The target was an ArsR family transcriptional regulator from a Candidatus Woesearchaeota archaeon.

Target sequence: MPKIGEKKIKKIKEEVLALLYDSPMNPLFTSKIADEIIRDEEFTLKILKELYTDGLINEIKTNQTGREFLARRKWTLKPTVYAQYKQLINH

Starting nanobody, numbered sequentially along the chain: QVQLVESGGGLVQAGGSLRLSCAASERTSRIYESGWFRQAPGKEREFVAAISRGGSETDYADSVKGRFTISRDNNKNTISLQMNSLKPEDTAVYYCAALTDPDYDDSEDYYDHWGQGTQVTVSS

Modelled complex:
Amino acid sequence: MPKIGEKKIKKIKEEVLALLYDSPMNPLFTSKIADEIIRDEEFTLKILKELYTDGLINEIKTNQTGREFLARRKWTLKPTVYAQYKQLINH
Amino acid sequence: QVQLVESGGGLVQAGGSLRLSCAASERTSRIYESGWFRQAPGKEREFVAAISRGGSETDYADSVKGRFTISRDNNKNTISLQMNSLKPEDTAVYYCAALTDPDYDDSEDYYDHWGQGTQVTVSS
Repeated sequence: MPKIGEKKIKKIKEEVLALLYDSPMNPLFTSKIADEIIRDEEFTLKILKELYTDGLINEIKTNQTGREFLARRKWTLKPTVYAQYKQLINH
Repeated sequence: QVQLVESGGGLVQAGGSLRLSCAASERTSRIYESGWFRQAPGKEREFVAAISRGGSETDYADSVKGRFTISRDNNKNTISLQMNSLKPEDTAVYYCAALTDPDYDDSEDYYDHWGQGTQVTVSS
């Protein structure tokens, strides 16, 4: 598999965060994020897990009525991260 | 329309293995989640395993964790269930199911396409 450099990984992470910022009220499935950034789902999930571990995003395992998804997961920015991001782009 | 056809069921002794296969009429890249369910006589249908389109997001019922493995092969348009260390309580009709709407998240009737099932019988 081709290697992706650390600098490019950082830019892809910023792209994911921007995408999630643009959808603050509607968490996104891994597949939707992958399609939007034009990457395969395995790679996208690794990026999302890193952002989750970094404390930047939440993993959503349930739909709006509280029922669990079976395999898929949704993702959204943490509220504090959204506020920080908003301050940065509106400054 | 997606059509799903299961195969690989049969009679096997306890401790044995079977591999179920589910052939999809559409490319599996258009299946955003798929899974296996089972129904024993006189019981309600129960969840067994699920897998995402990319194959990296999976879940299993507690009763099968460590014994069953779900996988997909997009080249063959198949979703498979490897069943190891089979027990008599695994006896059931096994159904393949799929979700073809990428944004669907209503947990009621979650999967929109179902196969007709394949019988697995585990003798003691």

All structures described here were predicted, and every judgement of binding was computed from their interfaces rather than measured.

The first step put serine in place of the binder's Tyr104: a better binder, by prediction. This CDR3 residue had hydrogen-bonded to the target's Arg72 through its backbone, and serine did the same, so the aromatic ring appeared dispensable. Elsewhere, the binder's Leu99 came to rest against Arg72, but Arg53 lost its packing and Gly54 its hydrogen bond with the target's Glu41. The binder's Glu57 and Asp59 also drew close to like charges on the target, Glu41 and Glu68 respectively. These mixed shifts did not clearly explain the gain. The Ser104 variant became the baseline.

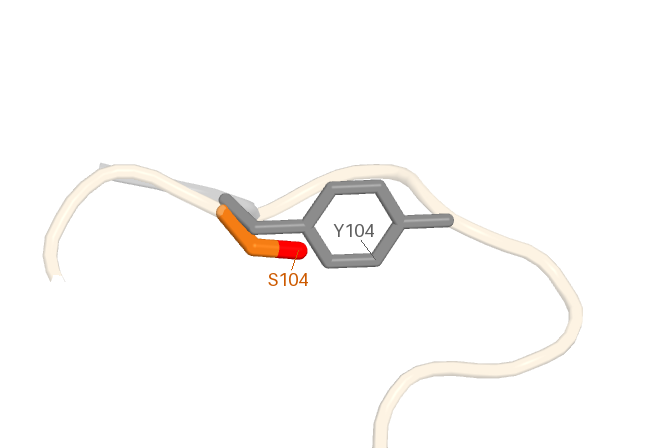
Serine in place of Tyr104, with the old side chain in gray and the new one in orange; target residues are blue in the close-ups, though none lies near enough to appear here. The close-ups each come from a single predicted structure, whose polar contacts are dashed; only those that persist from model to model count as bonds in the text.

With histidine in place of Arg53 and tyrosine in place of Asp105, affinity in silico fell far below the baseline. In CDR2, Arg53 had formed salt bridges with the target's Asp35 and Glu41. In CDR3, Asp105 had paired with the target's Lys74 and made contact with Asn63 and Phe69. The variant could not be placed on the target with confidence, so its contacts were unknown. Removing charge pairs from both loops was a plausible cause, although the two changes could not be separated. Neither was kept.

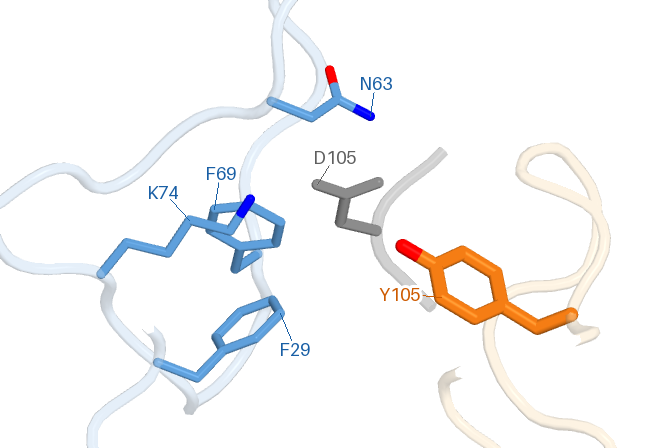
Tyrosine in place of Asp105, laid onto the earlier design's pose beside the target's Phe29, Asn63, Phe69 and Lys74.

When tyrosine was introduced in place of Thr58 and glutamine in place of Asp105, binding was predicted to stay about the same. Position 58, in CDR2, only grazed the target with either side chain. Gln105 exchanged the salt bridge to the target's Lys74 for a hydrogen bond, and lay against Phe29 instead of Asn63 and Phe69. The neighbouring Asp106 picked up a hydrogen bond to Asn63, and CDR2 recovered its lost contacts with Glu41, while Leu99 left Arg72. A neutral polar residue thus seemed tolerable at 105, at least amid these compensations. The baseline was unchanged.

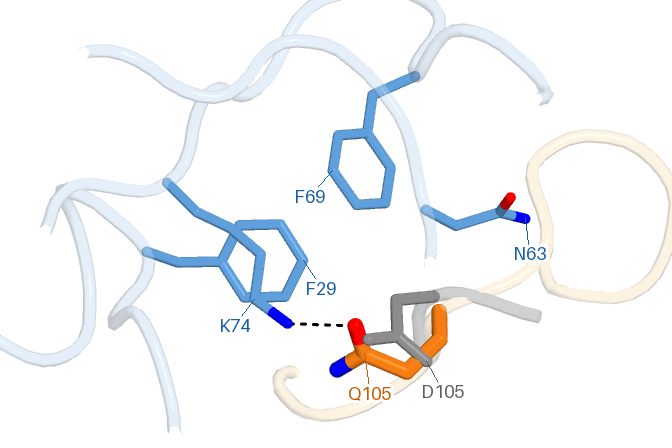
Glutamine in place of Asp105, with the target's Phe29, Asn63, Phe69 and Lys74.

Proline in place of Ser107 gave a better predicted binder. The serine, in CDR3, had made a backbone hydrogen bond to the target's Arg67. Proline instead set its ring against the target loop formed by Arg67, Glu68 and Phe69. The binder's Glu108 gained a salt bridge with Arg67, and Asp59 no longer sat near the like charge of Glu68. Because proline restricts the backbone, it may have held CDR3 in a shape suited to this loop while also supplying a nonpolar surface. Pro107 joined Ser104 in the baseline.

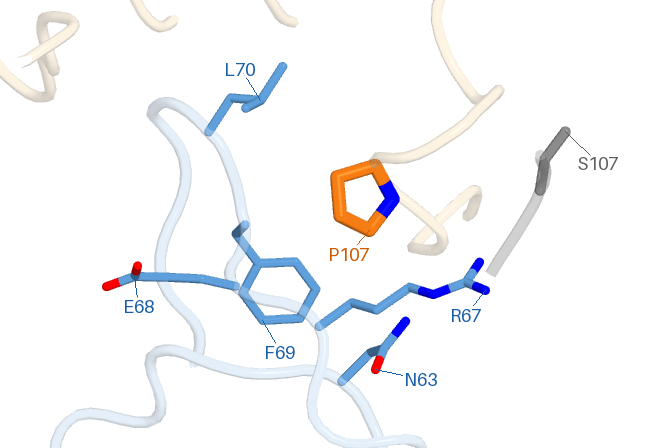
Proline in place of Ser107, with the old binder laid onto the new pose near the target's Asn63 and Arg67 to Leu70.

The variant with serine in place of Gly54 showed a steep decline in computed affinity. In the baseline, this CDR2 glycine made only glancing contact with the target's Glu41 and Glu42, and the serine variant yielded no reliable model of the complex. Glycine takes up little room and can adopt backbone angles that other residues find costly, so either property might have mattered beside the target's helix. Gly54 was retained.

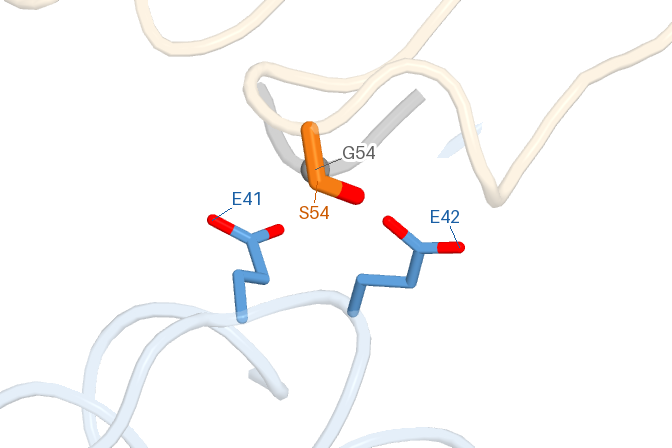
Serine in place of Gly54, with the target's Glu41 and Glu42.

Introducing asparagine in place of Asp59 and glutamate in place of Asp105 was predicted to improve binding. Asp59, in CDR2, had scarcely reached the target's Leu70, whereas the neutral asparagine hydrogen-bonded to its backbone. An amide can donate a hydrogen bond where a carboxylate cannot, which may explain the new contact. The longer Glu105 preserved what aspartate had done: packing with Phe29 and Phe69, a backbone hydrogen bond to Asn63 and a salt bridge with Lys74. The binder's Glu33 also settled against Leu70, and Glu57 traded its hydrogen bond to the backbone of the target's Arg73 for packing and a salt bridge with that residue. Neither change could be credited alone, and both entered the baseline.

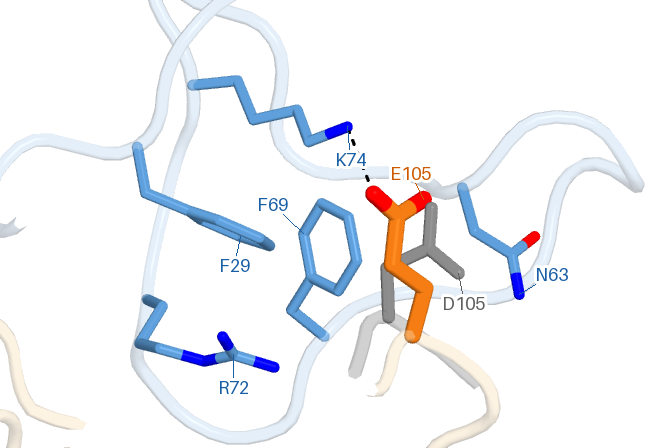
Glutamate in place of Asp105, with the target's Phe29, Asn63, Phe69, Arg72 and Lys74.

Asparagine in place of Ser52, together with serine in place of Gly54, made a far worse binder in the prediction. Ser52, in CDR2, had lightly touched the target's Glu41, Ala71 and Arg72, and asparagine brushed only Glu41. Gly54, which in this baseline formed a backbone hydrogen bond to Glu41, gave way to a serine lying against Glu42. The binder also lost hydrogen bonds from Glu33 to Arg72, from Arg53 to Ser31 and from Glu57 to Thr30. The larger side chains seemed to have shifted CDR2 out of position, and the pair was discarded.

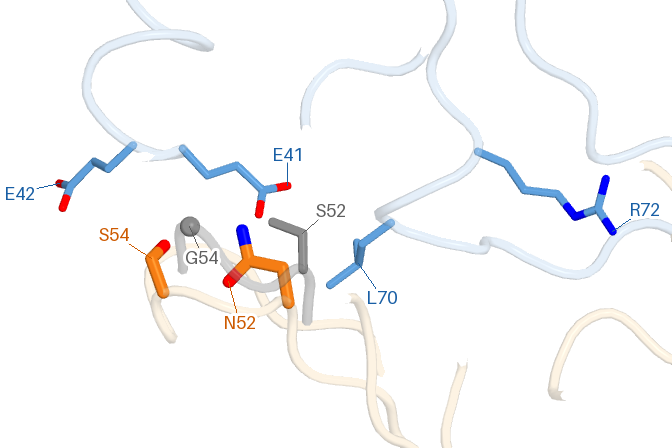
Asparagine in place of Ser52 and serine in place of Gly54, with the target's Glu41, Glu42, Leu70 and Arg72.

With asparagine in place of Ser52 as the only change, modelled affinity again declined sharply. The asparagine made only marginal contact with the target's Glu42 and Leu70. The binder's Ser56 gained hydrogen bonds to Glu42, but Gly54 lost its bond to Glu41 and Glu57 its bond to Thr30. Asn52 was therefore sufficient for a large predicted loss, probably because a small residue at this position let its neighbours reach their partners. The baseline kept Ser52.

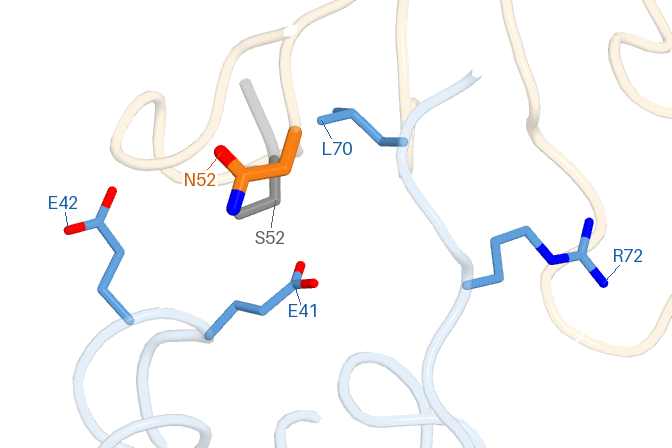
Asparagine in place of Ser52, with the target's Glu41, Glu42, Leu70 and Arg72.

When serine was put in place of the binder's Arg30, binding was expected to remain much as it was. This CDR1 position had no consistent contact with the target before or after, which fitted the neutral result. The change was not adopted.

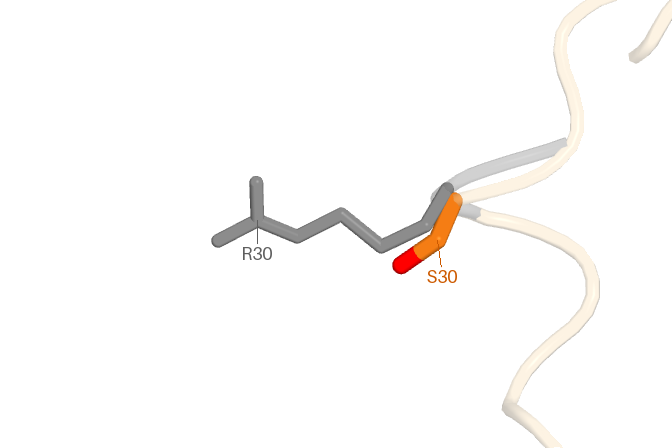
Serine in place of Arg30, with no target residue near enough to be drawn.

Glutamine in place of Glu57 produced a worse predicted binder. The CDR2 glutamate had hydrogen-bonded to the target's Thr30, packed with Leu45 and Arg73, and formed a salt bridge with Arg73. Glutamine kept only the contact with Leu45, and the binder's Glu108 lost its packing with Arg67. Since the two side chains are almost the same size, the result pointed to the charge: its attraction to Arg73 apparently outweighed any repulsion from the nearby Glu41. Glu57 stayed.

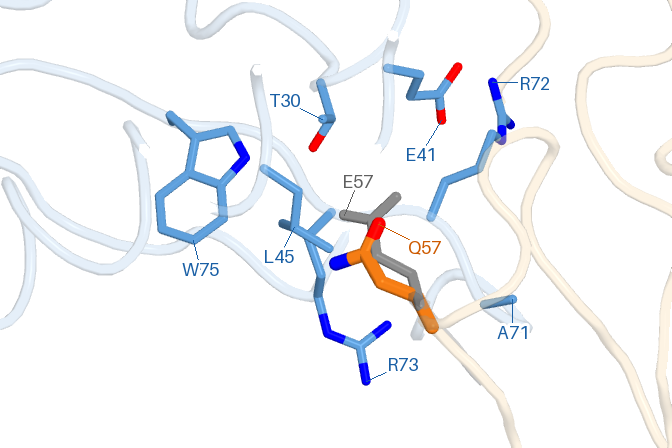
Glutamine in place of Glu57, among target residues including Thr30, Glu41, Leu45 and Arg73.

For the variant with serine in place of both Arg30 and Gly54, affinity in silico declined relative to the baseline. Position 30 again stayed clear of the target. Ser54 pressed against the target's Glu41 and Glu42 without the glycine's backbone hydrogen bond, and Glu57 lost its bond to Thr30. As Ser30 alone had been neutral, Ser54 was the likely cause, although the contacts did not explain why the loss was milder than with Ser54 alone on the earlier baseline. Both changes were set aside.

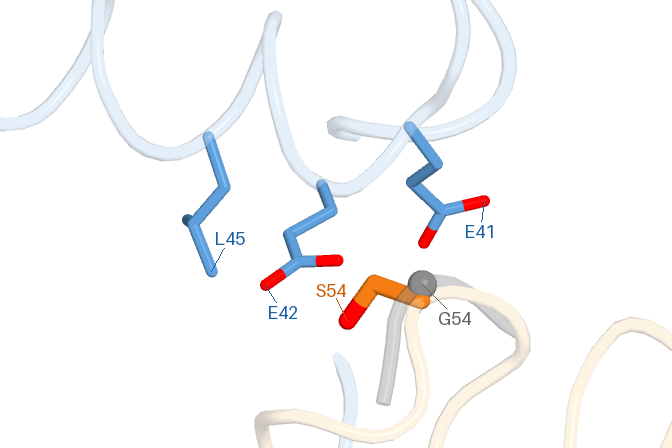
Serine in place of Gly54, with the target's Glu41, Glu42 and Leu45.

If the binder carried lysine in place of Arg53 and arginine in place of Gly54, its binding was predicted to weaken greatly. Arg53 had bridged to the target's Asp35 and Glu41 and hydrogen-bonded to the backbone of Ser31, while Gly54 had bonded to Glu41. No trustworthy pose emerged for the variant. Extra positive charge might seem suited to this acidic patch, but lysine lacks arginine's broad hydrogen-bonding group, and position 54 had already proved sensitive to a much smaller side chain. Either change could have been responsible, and the baseline stood.

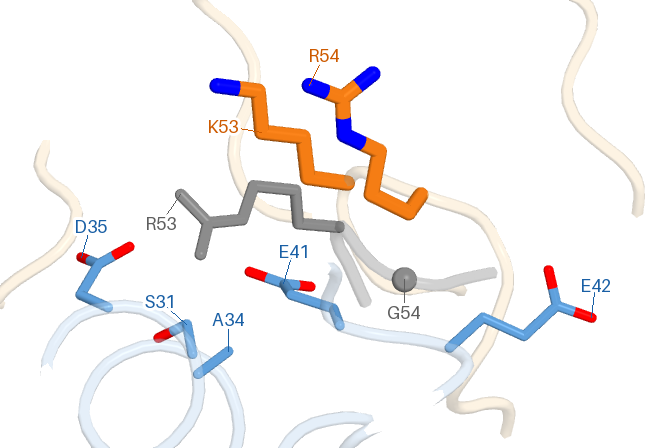
Lysine in place of Arg53 and arginine in place of Gly54, with the target's Ser31, Ala34, Asp35, Glu41 and Glu42.

Valine in place of Ala50, combined with proline in place of Gly54, gave a far worse binder by computation. Val50, in CDR2, rested on the target's Leu70 as alanine had. Proline, which has no backbone hydrogen to donate, lay against Glu41 and Glu42 and lost the glycine's hydrogen bond. Glu57 found a salt bridge with the target's Lys49 but lost Thr30, Arg53 lost its bond to Ser31, and Glu33 no longer packed with Arg72. The pattern resembled the other replacements of Gly54, though valine may have contributed. Neither change was carried forward.

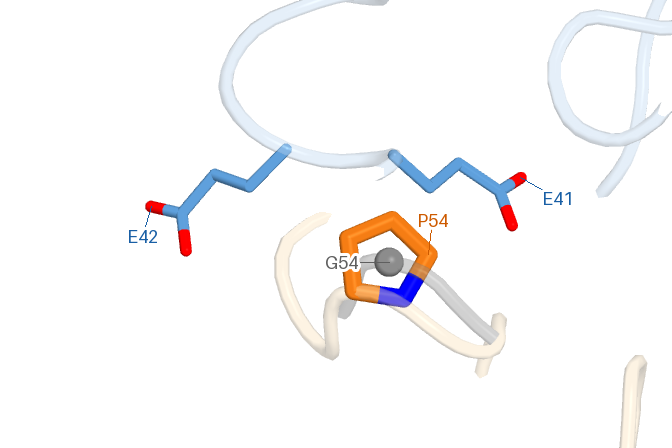
Proline in place of Gly54, with the target's Glu41 and Glu42.

The variant with leucine in place of Arg53 and alanine in place of Asp106 fell well short of the baseline in predicted affinity. Leucine still packed with the target's Glu41 but could form neither the salt bridges nor the hydrogen bond to Ser31. The binder's Arg30 reached Asp35 instead, without rescuing the design, and Glu105 lost contact with Phe29. Position 106, in CDR3, was peripheral with either residue, so the loss of arginine from an acidic site was the more probable explanation. The baseline was retained.

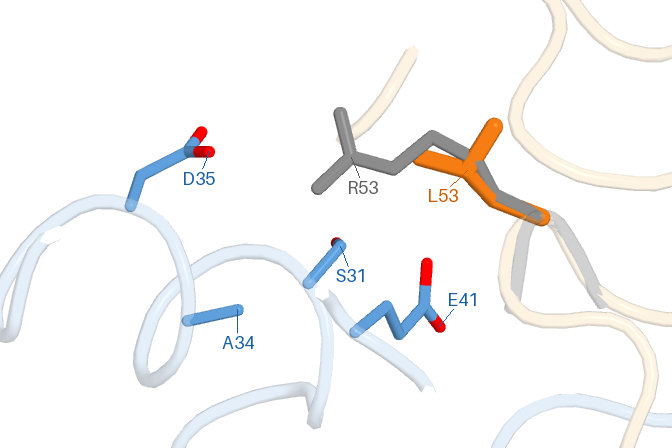
Leucine in place of Arg53, with the target's Ser31, Ala34, Asp35 and Glu41.

Introducing isoleucine in place of Ser52 was expected to weaken binding severely. Serine had sat at the edge of contact with the target's Glu41, Ala71 and Arg72, and the isoleucine variant could not be confidently positioned. A polar and a nonpolar replacement had now both fared badly, which suggested that their shared bulk was the difficulty. Ser52 remained.

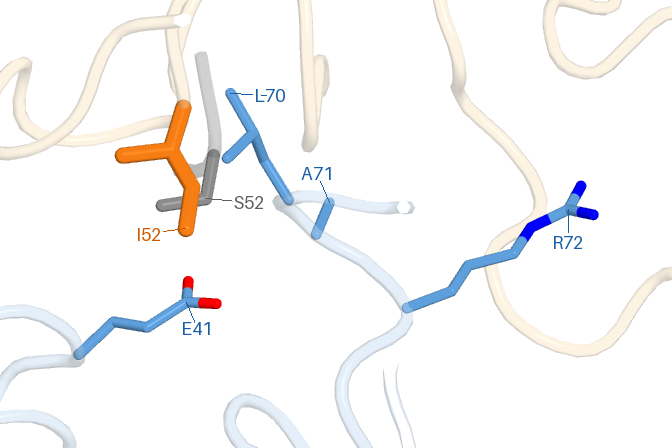
Isoleucine in place of Ser52, with the target's Glu41, Leu70, Ala71 and Arg72.

Serine in place of Tyr32, with tyrosine in place of Glu57, yielded a much worse predicted binder. In CDR1, Tyr32 had packed with the target's Ser31, whereas serine merely skimmed Arg72. Tyr57 lay against Leu45, Ala71 and Arg73 and hydrogen-bonded to the target's Glu59, but gave up the salt bridge with Arg73 and the bond to Thr30. Gly54 also lost its bond to Glu41, and Pro107 its packing with Leu70. The result agreed with the earlier cost of neutralising Glu57, although removing the Tyr32 ring may have added to it. The pair was not kept.

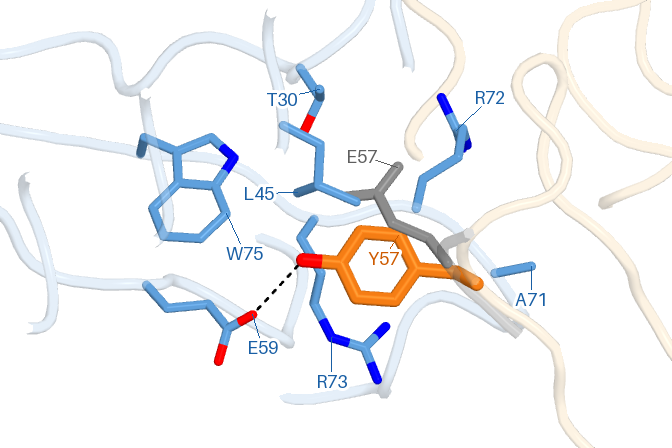
Tyrosine in place of Glu57, among target residues including Thr30, Leu45, Glu59, Ala71 and Arg73.

The best design overall was thus the baseline carrying Asn59, Ser104, Glu105 and Pro107. It was predicted to bind far better than the starting nanobody, and its interface was modelled with confidence.

Final sequence: QVQLVESGGGLVQAGGSLRLSCAASERTSRIYESGWFRQAPGKEREFVAAISRGGSETNYADSVKGRFTISRDNNKNTISLQMNSLKPEDTAVYYCAALTDPDSEDPEDYYDHWGQGTQVTVSS

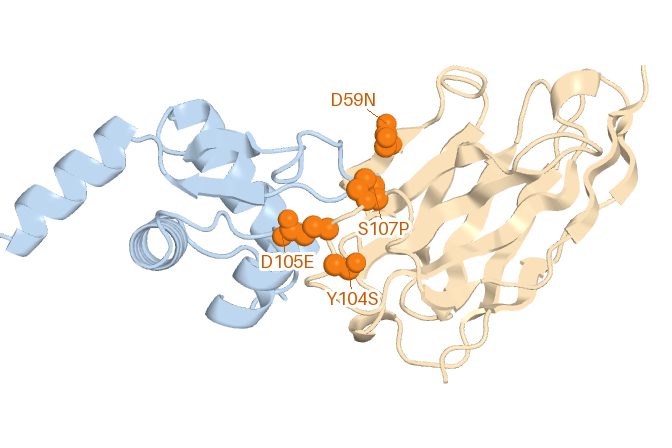
The final complex, with the target in pale blue, the binder in pale orange and the side chains that differ from the start as orange spheres.

Taken together, the predictions favored a binder that matched the target's charges locally. The acidic patch of Asp35 and Glu41 was best met by arginine at binder position 53, though that residue was never changed alone. The target's Arg72, Arg73, Lys74 and Arg67 were paired with glutamates at binder positions 33, 57, 105 and 108, respectively. Of these, the charge at 57 had the most direct support, while 105 appeared to tolerate glutamine. The target's Leu70 provided a nonpolar centre for the binder's Phe47, Ala50, Pro107, Tyr110 and Tyr111, with Asn59 bonding to its backbone and Tyr32 resting on the target's Ser31 farther away. In CDR3, serine at 104 and proline at 107 each improved predicted binding as single changes.

The predictions weighed against enlarging Ser52 or replacing Gly54, even though these small residues made little contact themselves, and against giving up Arg53 or Glu57. For this target they favored a compact CDR2 that kept its charged side chains beside their partners, and a CDR3 fitted closely to the loop running from Arg67 to Arg72.